# Reading a minibinder interface, mutation by mutation

The target is the S23 ribosomal protein from Tannerella, or possibly one domain of it: MSREIRTHKDLLVWQQGMELVVLVYRMTWTFPKYEIYALSNQMQRAAVSIPTNVAEGFGRRGRQELVQFLYIALGSASEVETLLIIAERLNYINHESFRKTEELLDNIIRMIGGLIRSIKQKE

The starting design is a 94-residue minibinder: GDAEEAKELFEEILEEMEEMLEEYEEKLDLDSPRGREYLAAAEAGLAKAIGFIENLLNDEDFDNPSDRDAILASAERHKETLAKLIEEFEEKHS

Here is the predicted structure of the unmutated complex.
């Protein structure tokens, strides 16, 4: 069977979103324990929201619903970027870890934006 | 109409985020290294959130009704995340 997009698991943006989730969980494990219910929790929730909203949108039948979930995923990606900046400013992560994670996140943001634009241009 | 109402909601969200920063600046001890660290982090995060929201407000997609609701929800969630983070920090370090 040739490789084709049949489920959200075939989408590169979903795959990279899952990679980001794992990275964020590993990163936040090293944060001070008093952040468990604060910064760590918020970063983890925002990161998980990216692939889950991509998957939810892909499971919908309408282009408008897909775009709406992609905008939610895009907002969640921006939220992770904001929280990552906070983590770096608090010295919870070094600059190398920040830039590596930011590069993955930037790729995800660009893919989501490109998907939204592609879907709207086909109309 | 709906587009003007949505822009007013965005502007209200931005104003509330700026007021949050001013309020917490008065609560943080600026002679404390930890207080200065949190203020600087809050300012950097708020500046990033404001920039994201401003970009969404000026995006041509903002005028599309089906897109506006998702964009507004993202902006509100961003504000709420920052507010909760700052409150929980104060609660744990007060």
């Amino acid at each position: 069977m040739s490789r084709e997009i049949r489920t959200h698991k075939d989408l590169l943006v979903w795959q990279q979103g899952m990679e980001l989730v794992v990275l964020v969980y590993r990163m936040t494990w090293t944060f001070p324990k008093y952040e468990i219910y604060a910064l760590s929790n918020q970063m983890q929730r925002a990161a998980v929201s990216i692939p889950t909203n991509v998957a939810e949108g892909f499971g919908r039948r309408g282009r408008q619903e897909l775009v709406q979930f992609l905008y939610i995923a895009l907002g969640s990606a921006s939220e992770v970027e904001t929280l990552l900046i906070i983590a770096e400013r608090l010295n919870y992560i070094n600059h190398e870890s920040f830039r590596k994670t930011e590069e993955l996140l930037d790729n995800i943001i660009r893919m989501i934006g490109g998907l939204i634009r592609s879907i709207k241009q086909k109309e | 109409g709906d587009a003007e109402e949505a822009k007013e909601l965005f502007e209200e969200i931005l104003e509330e985020m700026e007021e949050m920063l001013e309020e917490y600046e008065e609560k943080l001890d600026l002679d404390s290294p930890r207080g200065r660290e949190y203020l600087a982090a809050a300012e950097a995060g708020l500046a990033k959130a404001i920039g994201f929201i401003e970009n969404l407000l000026n995006d041509e997609d903002f005028d599309n009704p089906s897109d506006r609701d998702a964009i507004l929800a993202s902006a509100e969630r961003h504000k709420e995340t920052l507010a909760k983070l700052i409150e929980e920090f104060e609660e744990k370090h007060s």

The site is mostly helical. The binder's second helix lies along target Glu81, Ile85, Ile86 and Leu90, its third runs from target Tyr71 past Glu79 to Ala38, and the loop between them reaches target Lys120. All structures and binding effects here are computed estimates that await experimental confirmation. Each candidate is built on and compared with the parent sequence, the best design so far.

## 1. A70I/L85I

Is A70I/L85I expected to increase affinity for the target? Yes, a large increase is expected. Binder Ala70 met only target Gln68, whereas Ile70 also reaches Tyr71 and Ile72. Binder Ile85 keeps leucine's contacts with target Ala38 and Leu39 and adds Gln42. Broader nonpolar packing along the third helix probably helps, though neither mutation can be credited alone. Both enter the parent sequence.

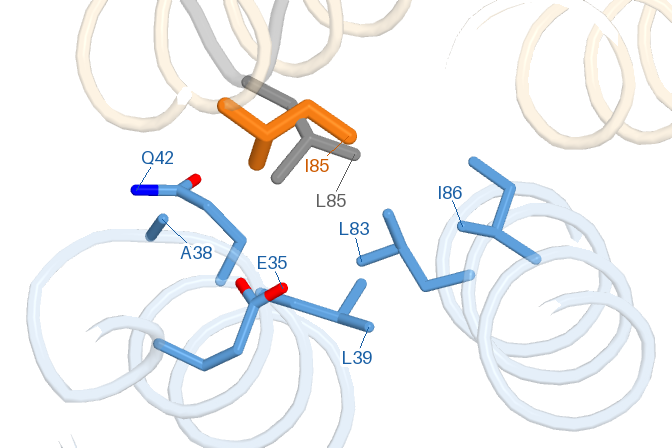
L85I near target Ala38, Leu39 and Gln42, with the old side chain gray, the new one orange and target residues blue. Each close-up shows one of several predicted models, with close polar atoms joined by dashes; only those that persist from model to model count as bonds in the text.

## 2. A42V

With A42V, is binding tightened or loosened? Tightened, the prediction suggests. Binder Val42 only grazes target Ile86, as alanine did. Elsewhere, binder Thr81 gains a hydrogen bond to target Arg45, and binder Arg77 forms a salt bridge with target Glu79, despite nearing the like-charged Arg45. The benefit may therefore be indirect, through how the helices settle. Val42 is carried forward.

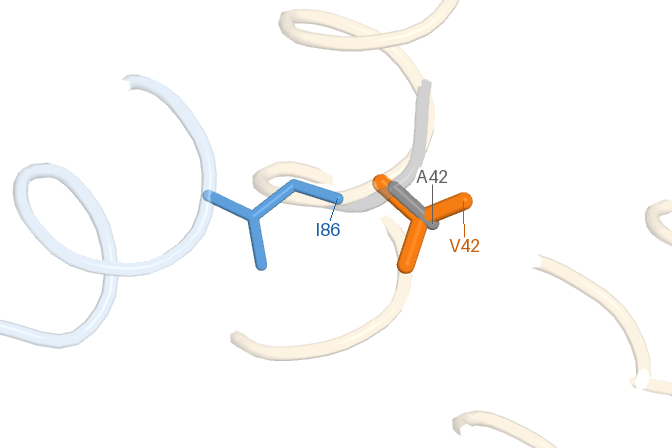
A42V beside target Ile86.

## 3. A41V/A44I

How does A41V/A44I affect binding? Unfavourably: predicted binding suffers greatly. Binder Val41 adds target Arg89 to alanine's contacts with Ile86 and Leu90, but binder Ile44 only brushes the Arg89 that Ala44 rested against. Branched side chains may be too bulky where the helices run close. The parent sequence stands.

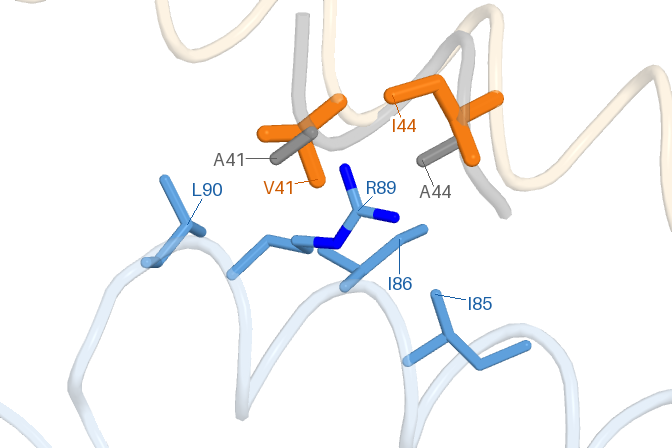
A41V/A44I facing target Ile85, Ile86, Arg89 and Leu90.

## 4. R34V/G45Q

Would R34V/G45Q leave binding unaffected? No, predicted binding drops steeply, and the candidate cannot be placed reliably on the target. Binder Arg34 hydrogen-bonded to target Tyr34 and Tyr92, which valine's side chain cannot do. Binder Gly45 lay just against target Thr82, Ile85 and Ile86, where glutamine may not fit. Either could be responsible, and neither is kept.

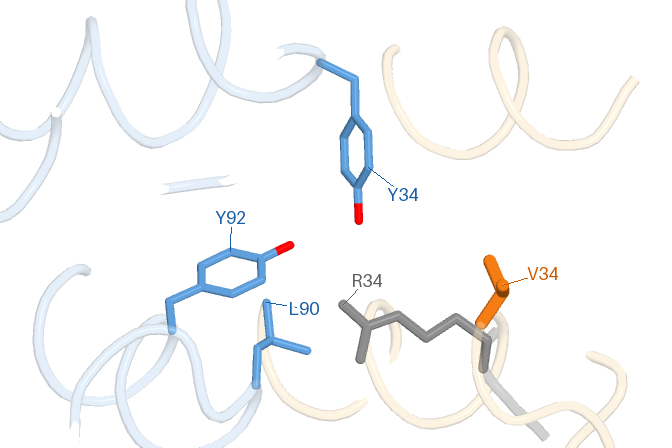
R34V, overlaid on the earlier pose, near target Tyr34, Leu90 and Tyr92.

## 5. K48E/F62Y

Should we worry about what K48E/F62Y does to binding? Yes, it is predicted to worsen sharply, with no dependable bound arrangement. Binder Lys48 formed a salt bridge with target Glu81, so glutamate would trade attraction for repulsion. That seems a likelier cause than adding a hydroxyl to binder Phe62, which only skimmed target Tyr71 and Lys120. Both mutations are dropped.

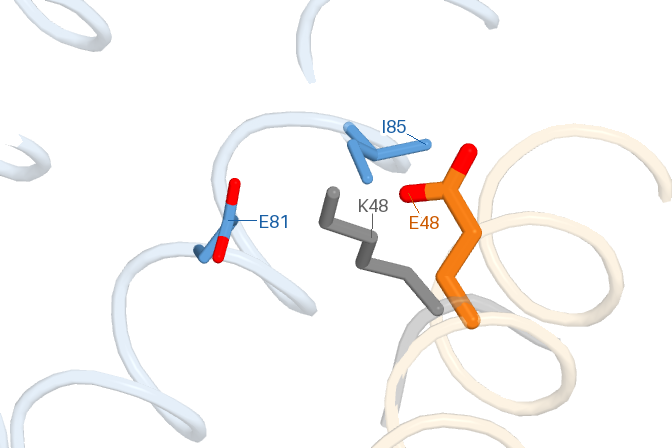
K48E, overlaid on the earlier pose, beside target Glu81 and Ile85.

## 6. D63W/I85Q

Does D63W/I85Q deserve priority when choosing binders to make? No, predicted binding falls a long way, and the docking is uncertain. Binder Ile85 sat against target Ala38 and Leu39, a nonpolar patch probably ill suited to glutamine's amide. Tryptophan also adds a bulky ring to the binder loop, where Asp63 had only slight contact with target Lys120. The candidate is set aside.

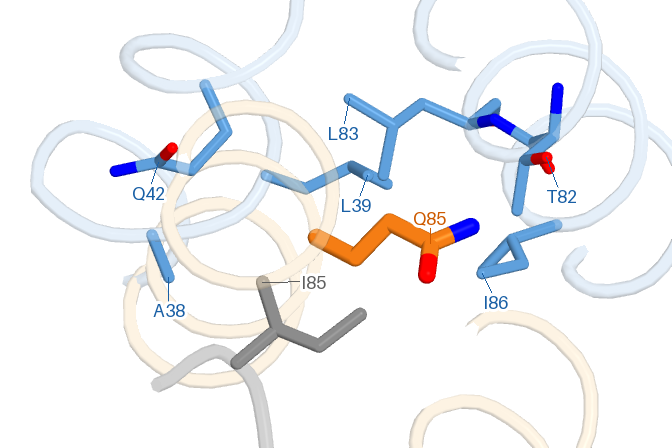
I85Q, overlaid on the earlier pose, near target Ala38, Leu39 and Gln42.

## 7. G45A

Is G45A expected to raise affinity? No, a large decrease is expected. The added methyl presses on target Thr82, Ile85 and Ile86, which glycine merely grazed. Meanwhile binder Ala44 loses target Arg89, and binder Ile85 loses target Ala38. Alanine usually stabilises a helix better than glycine, but here it seems to wedge the proteins apart. Gly45 stays.

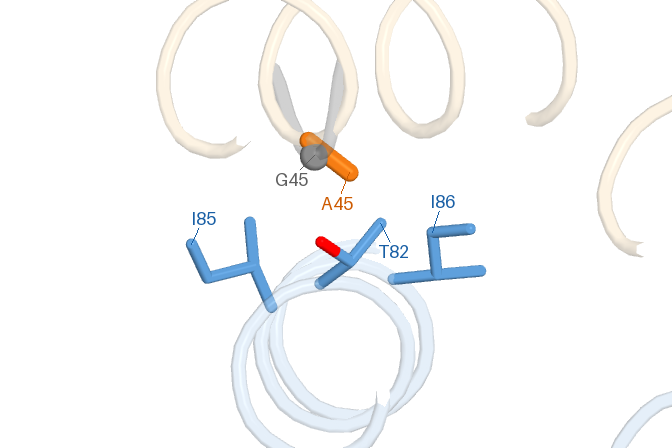
G45A against target Thr82, Ile85 and Ile86.

## 8. K48E/F52L

Does K48E/F52L tighten or loosen binding? It loosens it considerably in the model. Binder Glu48 still lies on target Glu81 and Ile85, but like charges replace the salt bridge. Binder Phe52 covered target Leu74, Ser78 and Ile109, while the smaller leucine meets only Ser78 and Glu81. Repulsion and lost hydrophobic contact may both matter. The parent sequence is unchanged.

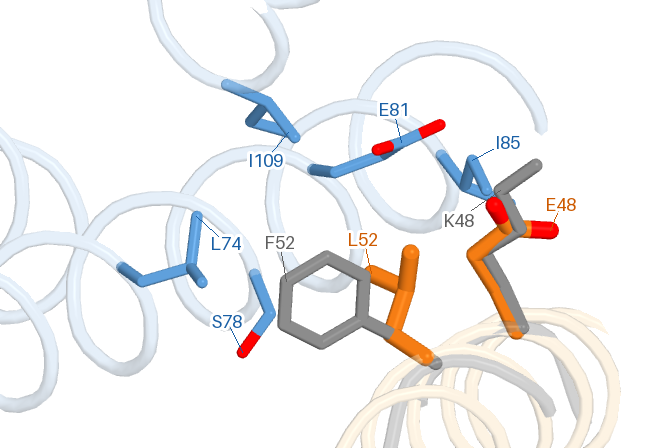
K48E/F52L near target Leu74, Ser78, Glu81, Ile85 and Ile109.

## 9. L56V/D67E

What is the effect of L56V/D67E? Neutral: predicted binding is essentially unaltered. Binder Glu67 keeps aspartate's salt bridge to target Lys120 and its contact with Tyr71, trading a hydrogen bond to Gln64 for packing on Val67. Binder residue 56 is marginal either way, brushing target Leu74 before and Tyr71 after. Preserving the charge may explain the tolerance. Neither mutation is adopted.

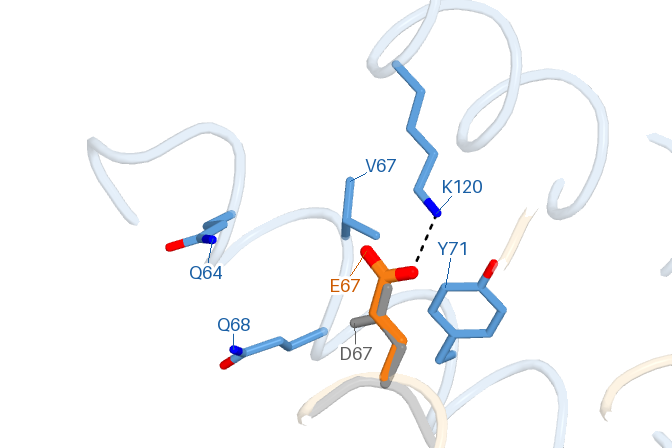
D67E among target Gln64, Val67, Tyr71 and Lys120.

## 10. K48L/D61S

Is it true that K48L/D61S leaves binding as it is? No, a drop is predicted. Binder Leu48 touches target Glu81 but loses lysine's salt bridge and its contact with target Ile85. Binder Ser61 retains aspartate's backbone hydrogen bond to target Lys120, so suspicion falls mainly on position 48. The candidate goes no further.

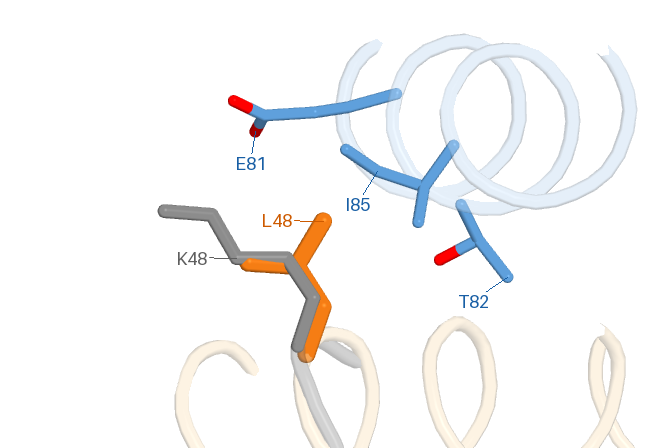
K48L beside target Glu81, Thr82 and Ile85.

## 11. E37L/A49E

Is E37L/A49E any cause for concern? Yes, binding is predicted to be much weaker. Binder Leu37 settles on target Leu90, which glutamate only skimmed. Binder Glu49 hydrogen-bonds to target Ser78, which alanine hardly reached, while binder His78 loses its own bond and packing with that serine. The glutamate may displace a better partner and bring charge into a cramped space. Neither mutation is retained.

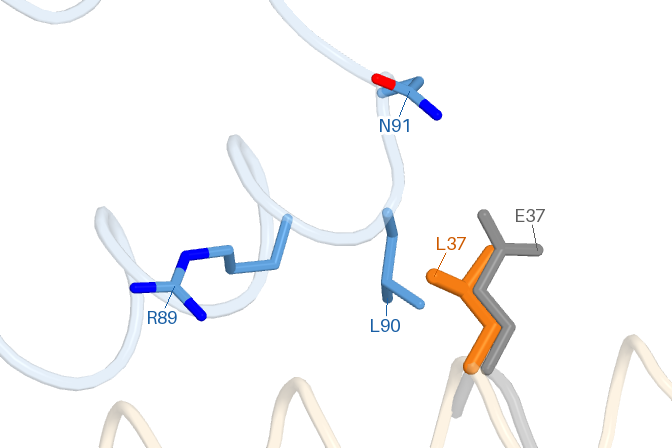
E37L near target Arg89, Leu90 and Asn91.

## 12. A44L/S74D

Should A44L/S74D be a priority for making? No, modelled binding falls steeply. Binder Leu44 contacts target Ile85 in place of alanine's Arg89. Binder Ser74 grazed target Gly75, whereas Asp74 grazes Tyr71 and Ile72, setting a charge by a largely nonpolar surface. Bulk at 44 is again a suspect, though these small shifts do not establish a cause. The parent sequence remains.

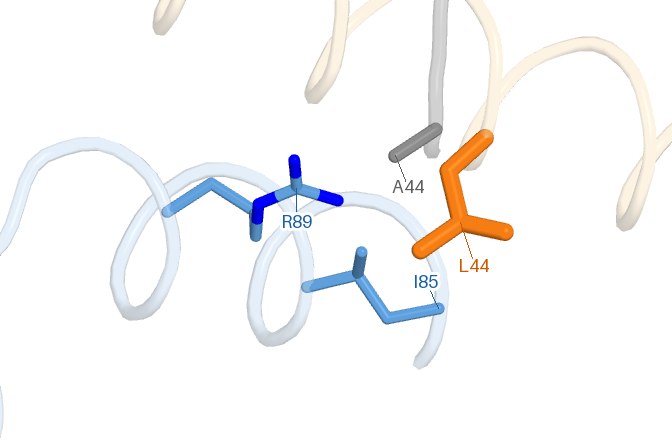
A44L beside target Ile85 and Arg89.

## 13. G45A/N64T

Should we expect higher affinity from G45A/N64T? No, much lower affinity is expected. Binder Ala45 again presses on target Thr82, Ile85 and Ile86, while binder residue 64 shifts its faint contact from target Gln64 to Lys120. The loop gains contacts elsewhere, but binder Ile70 loses target Ile72. Since G45A fares badly alone, it is probably responsible. Both are discarded.

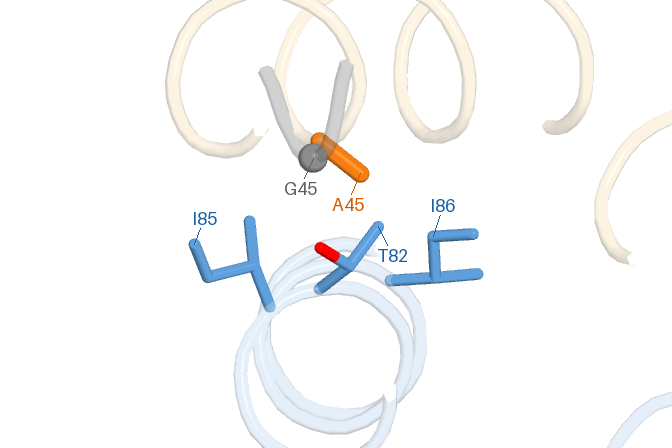
G45A facing target Thr82, Ile85 and Ile86.

## 14. D67S/E88D

With D67S/E88D, is binding tighter or looser? Looser, by the look of the model. Binder Ser67 still touches target Tyr71 but forfeits the salt bridge to Lys120 and the hydrogen bond to Gln64. Binder Asp88 stays on target Ala38 but now lies near the like-charged Glu35. Either electrostatic change could account for the loss, and neither is carried forward.

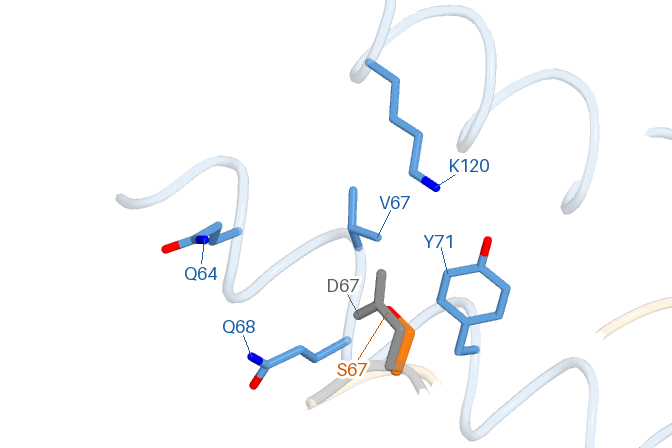
D67S among target Gln64, Tyr71 and Lys120.

## 15. F52Q/L56I

How would you characterise F52Q/L56I? As strongly unfavourable for predicted binding. Binder Gln52 hydrogen-bonds to target Ser78 and Glu81 but gives up phenylalanine's contacts with Leu74 and Ile109, and binder His78 loses its bond to target Ser78. Binder Ile56 meets target Leu74 more fully than leucine did. These gains apparently cannot replace the aromatic ring, so the parent sequence holds.

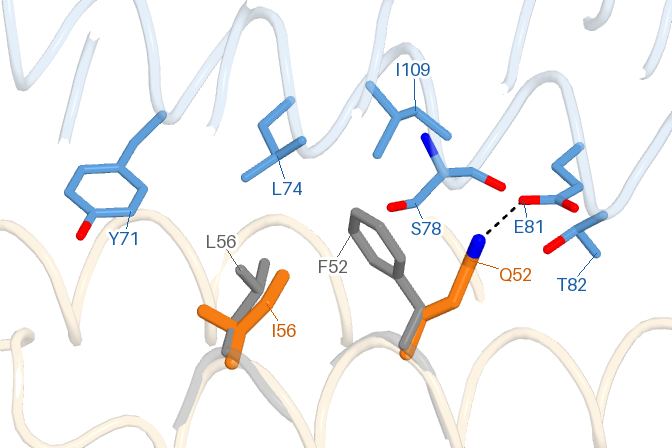
F52Q/L56I near target Leu74, Ser78, Glu81 and Ile109.

## 16. D61F

Would binding be unaffected by D61F? Yes, it is predicted to be about the same. Binder Phe61 keeps the backbone hydrogen bond to target Lys120 and adds packing on Arg117, Lys120 and Gln121. These polar, probably exposed side chains may offer a ring little burial. Asp61 is retained.

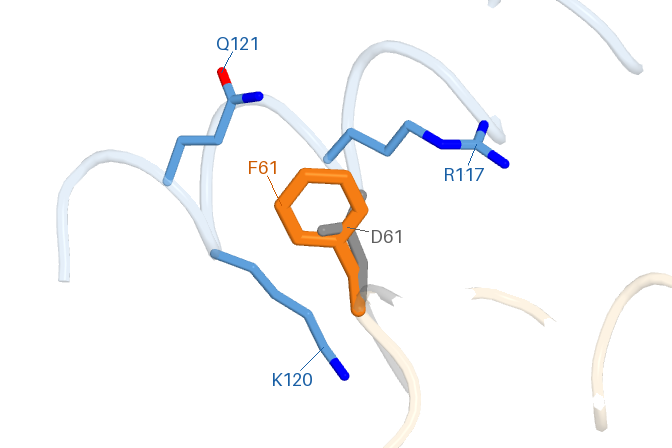
D61F beside target Arg117, Lys120 and Gln121.

## 17. I53F/F62V

Need we worry about I53F/F62V? No, it is predicted to enhance binding. Binder Val62 rests on target Tyr71, which phenylalanine only brushed, and binder Phe53 just reaches target Ser78, where isoleucine had no stable contact. Binder His78 and Thr81 also gain contacts with target Glu79. The pair may seat the loop and helices better, though their shares cannot be separated. Both are kept.

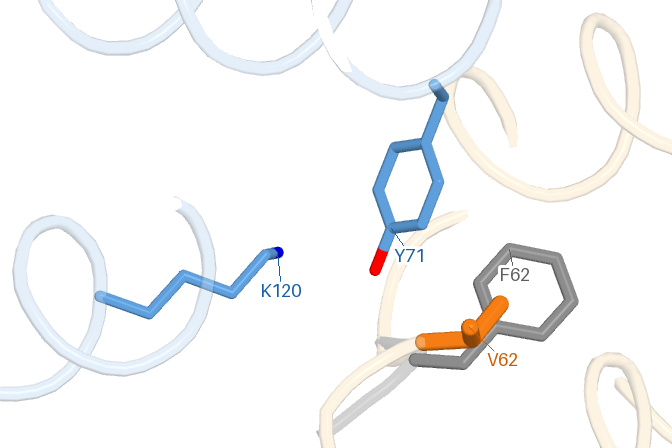
F62V near target Tyr71 and Lys120.

## What this target wants

The best design overall carries A42V/I53F/F62V/A70I/L85I and is predicted to bind far better than the start, with a confidently modelled interface: GDAEEAKELFEEILEEMEEMLEEYEEKLDLDSPRGREYLAAVEAGLAKAIGFFENLLNDEDVDNPSDRDIILASAERHKETLAKIIEEFEEKHS

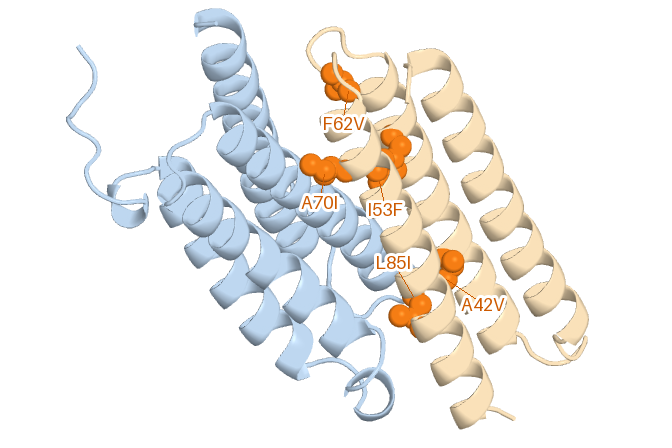
The final complex, with the target pale blue, the binder pale orange and side chains that differ from the start as orange spheres.

The predictions favour hydrophobic side chains at binder position 70, over target Tyr71 and Ile72, at 85, over target Ala38 and Leu39, and at 52, where phenylalanine covers target Leu74. Binder Val42 seems to help indirectly, and Phe53 with Val62 helps as a pair. Along target Thr82 to Leu90 they favour small residues: clearly glycine at binder 45, and more tentatively alanine at 41 and 44.

They also favour matched charges, with binder Lys48 facing target Glu81 and an acid at binder 67 facing target Lys120. Binder His78 and Thr81 supply hydrogen bonds around target Ser78 and Glu79, and binder Arg34 bonds to target Tyr34.

On this computed evidence, much of it from paired mutations, avoid any side chain at binder 45, acids at 48 or 49, and polar replacements at 52 or 85. Extra contacts alone are no guide, as the ring at binder 61 brings no predicted gain.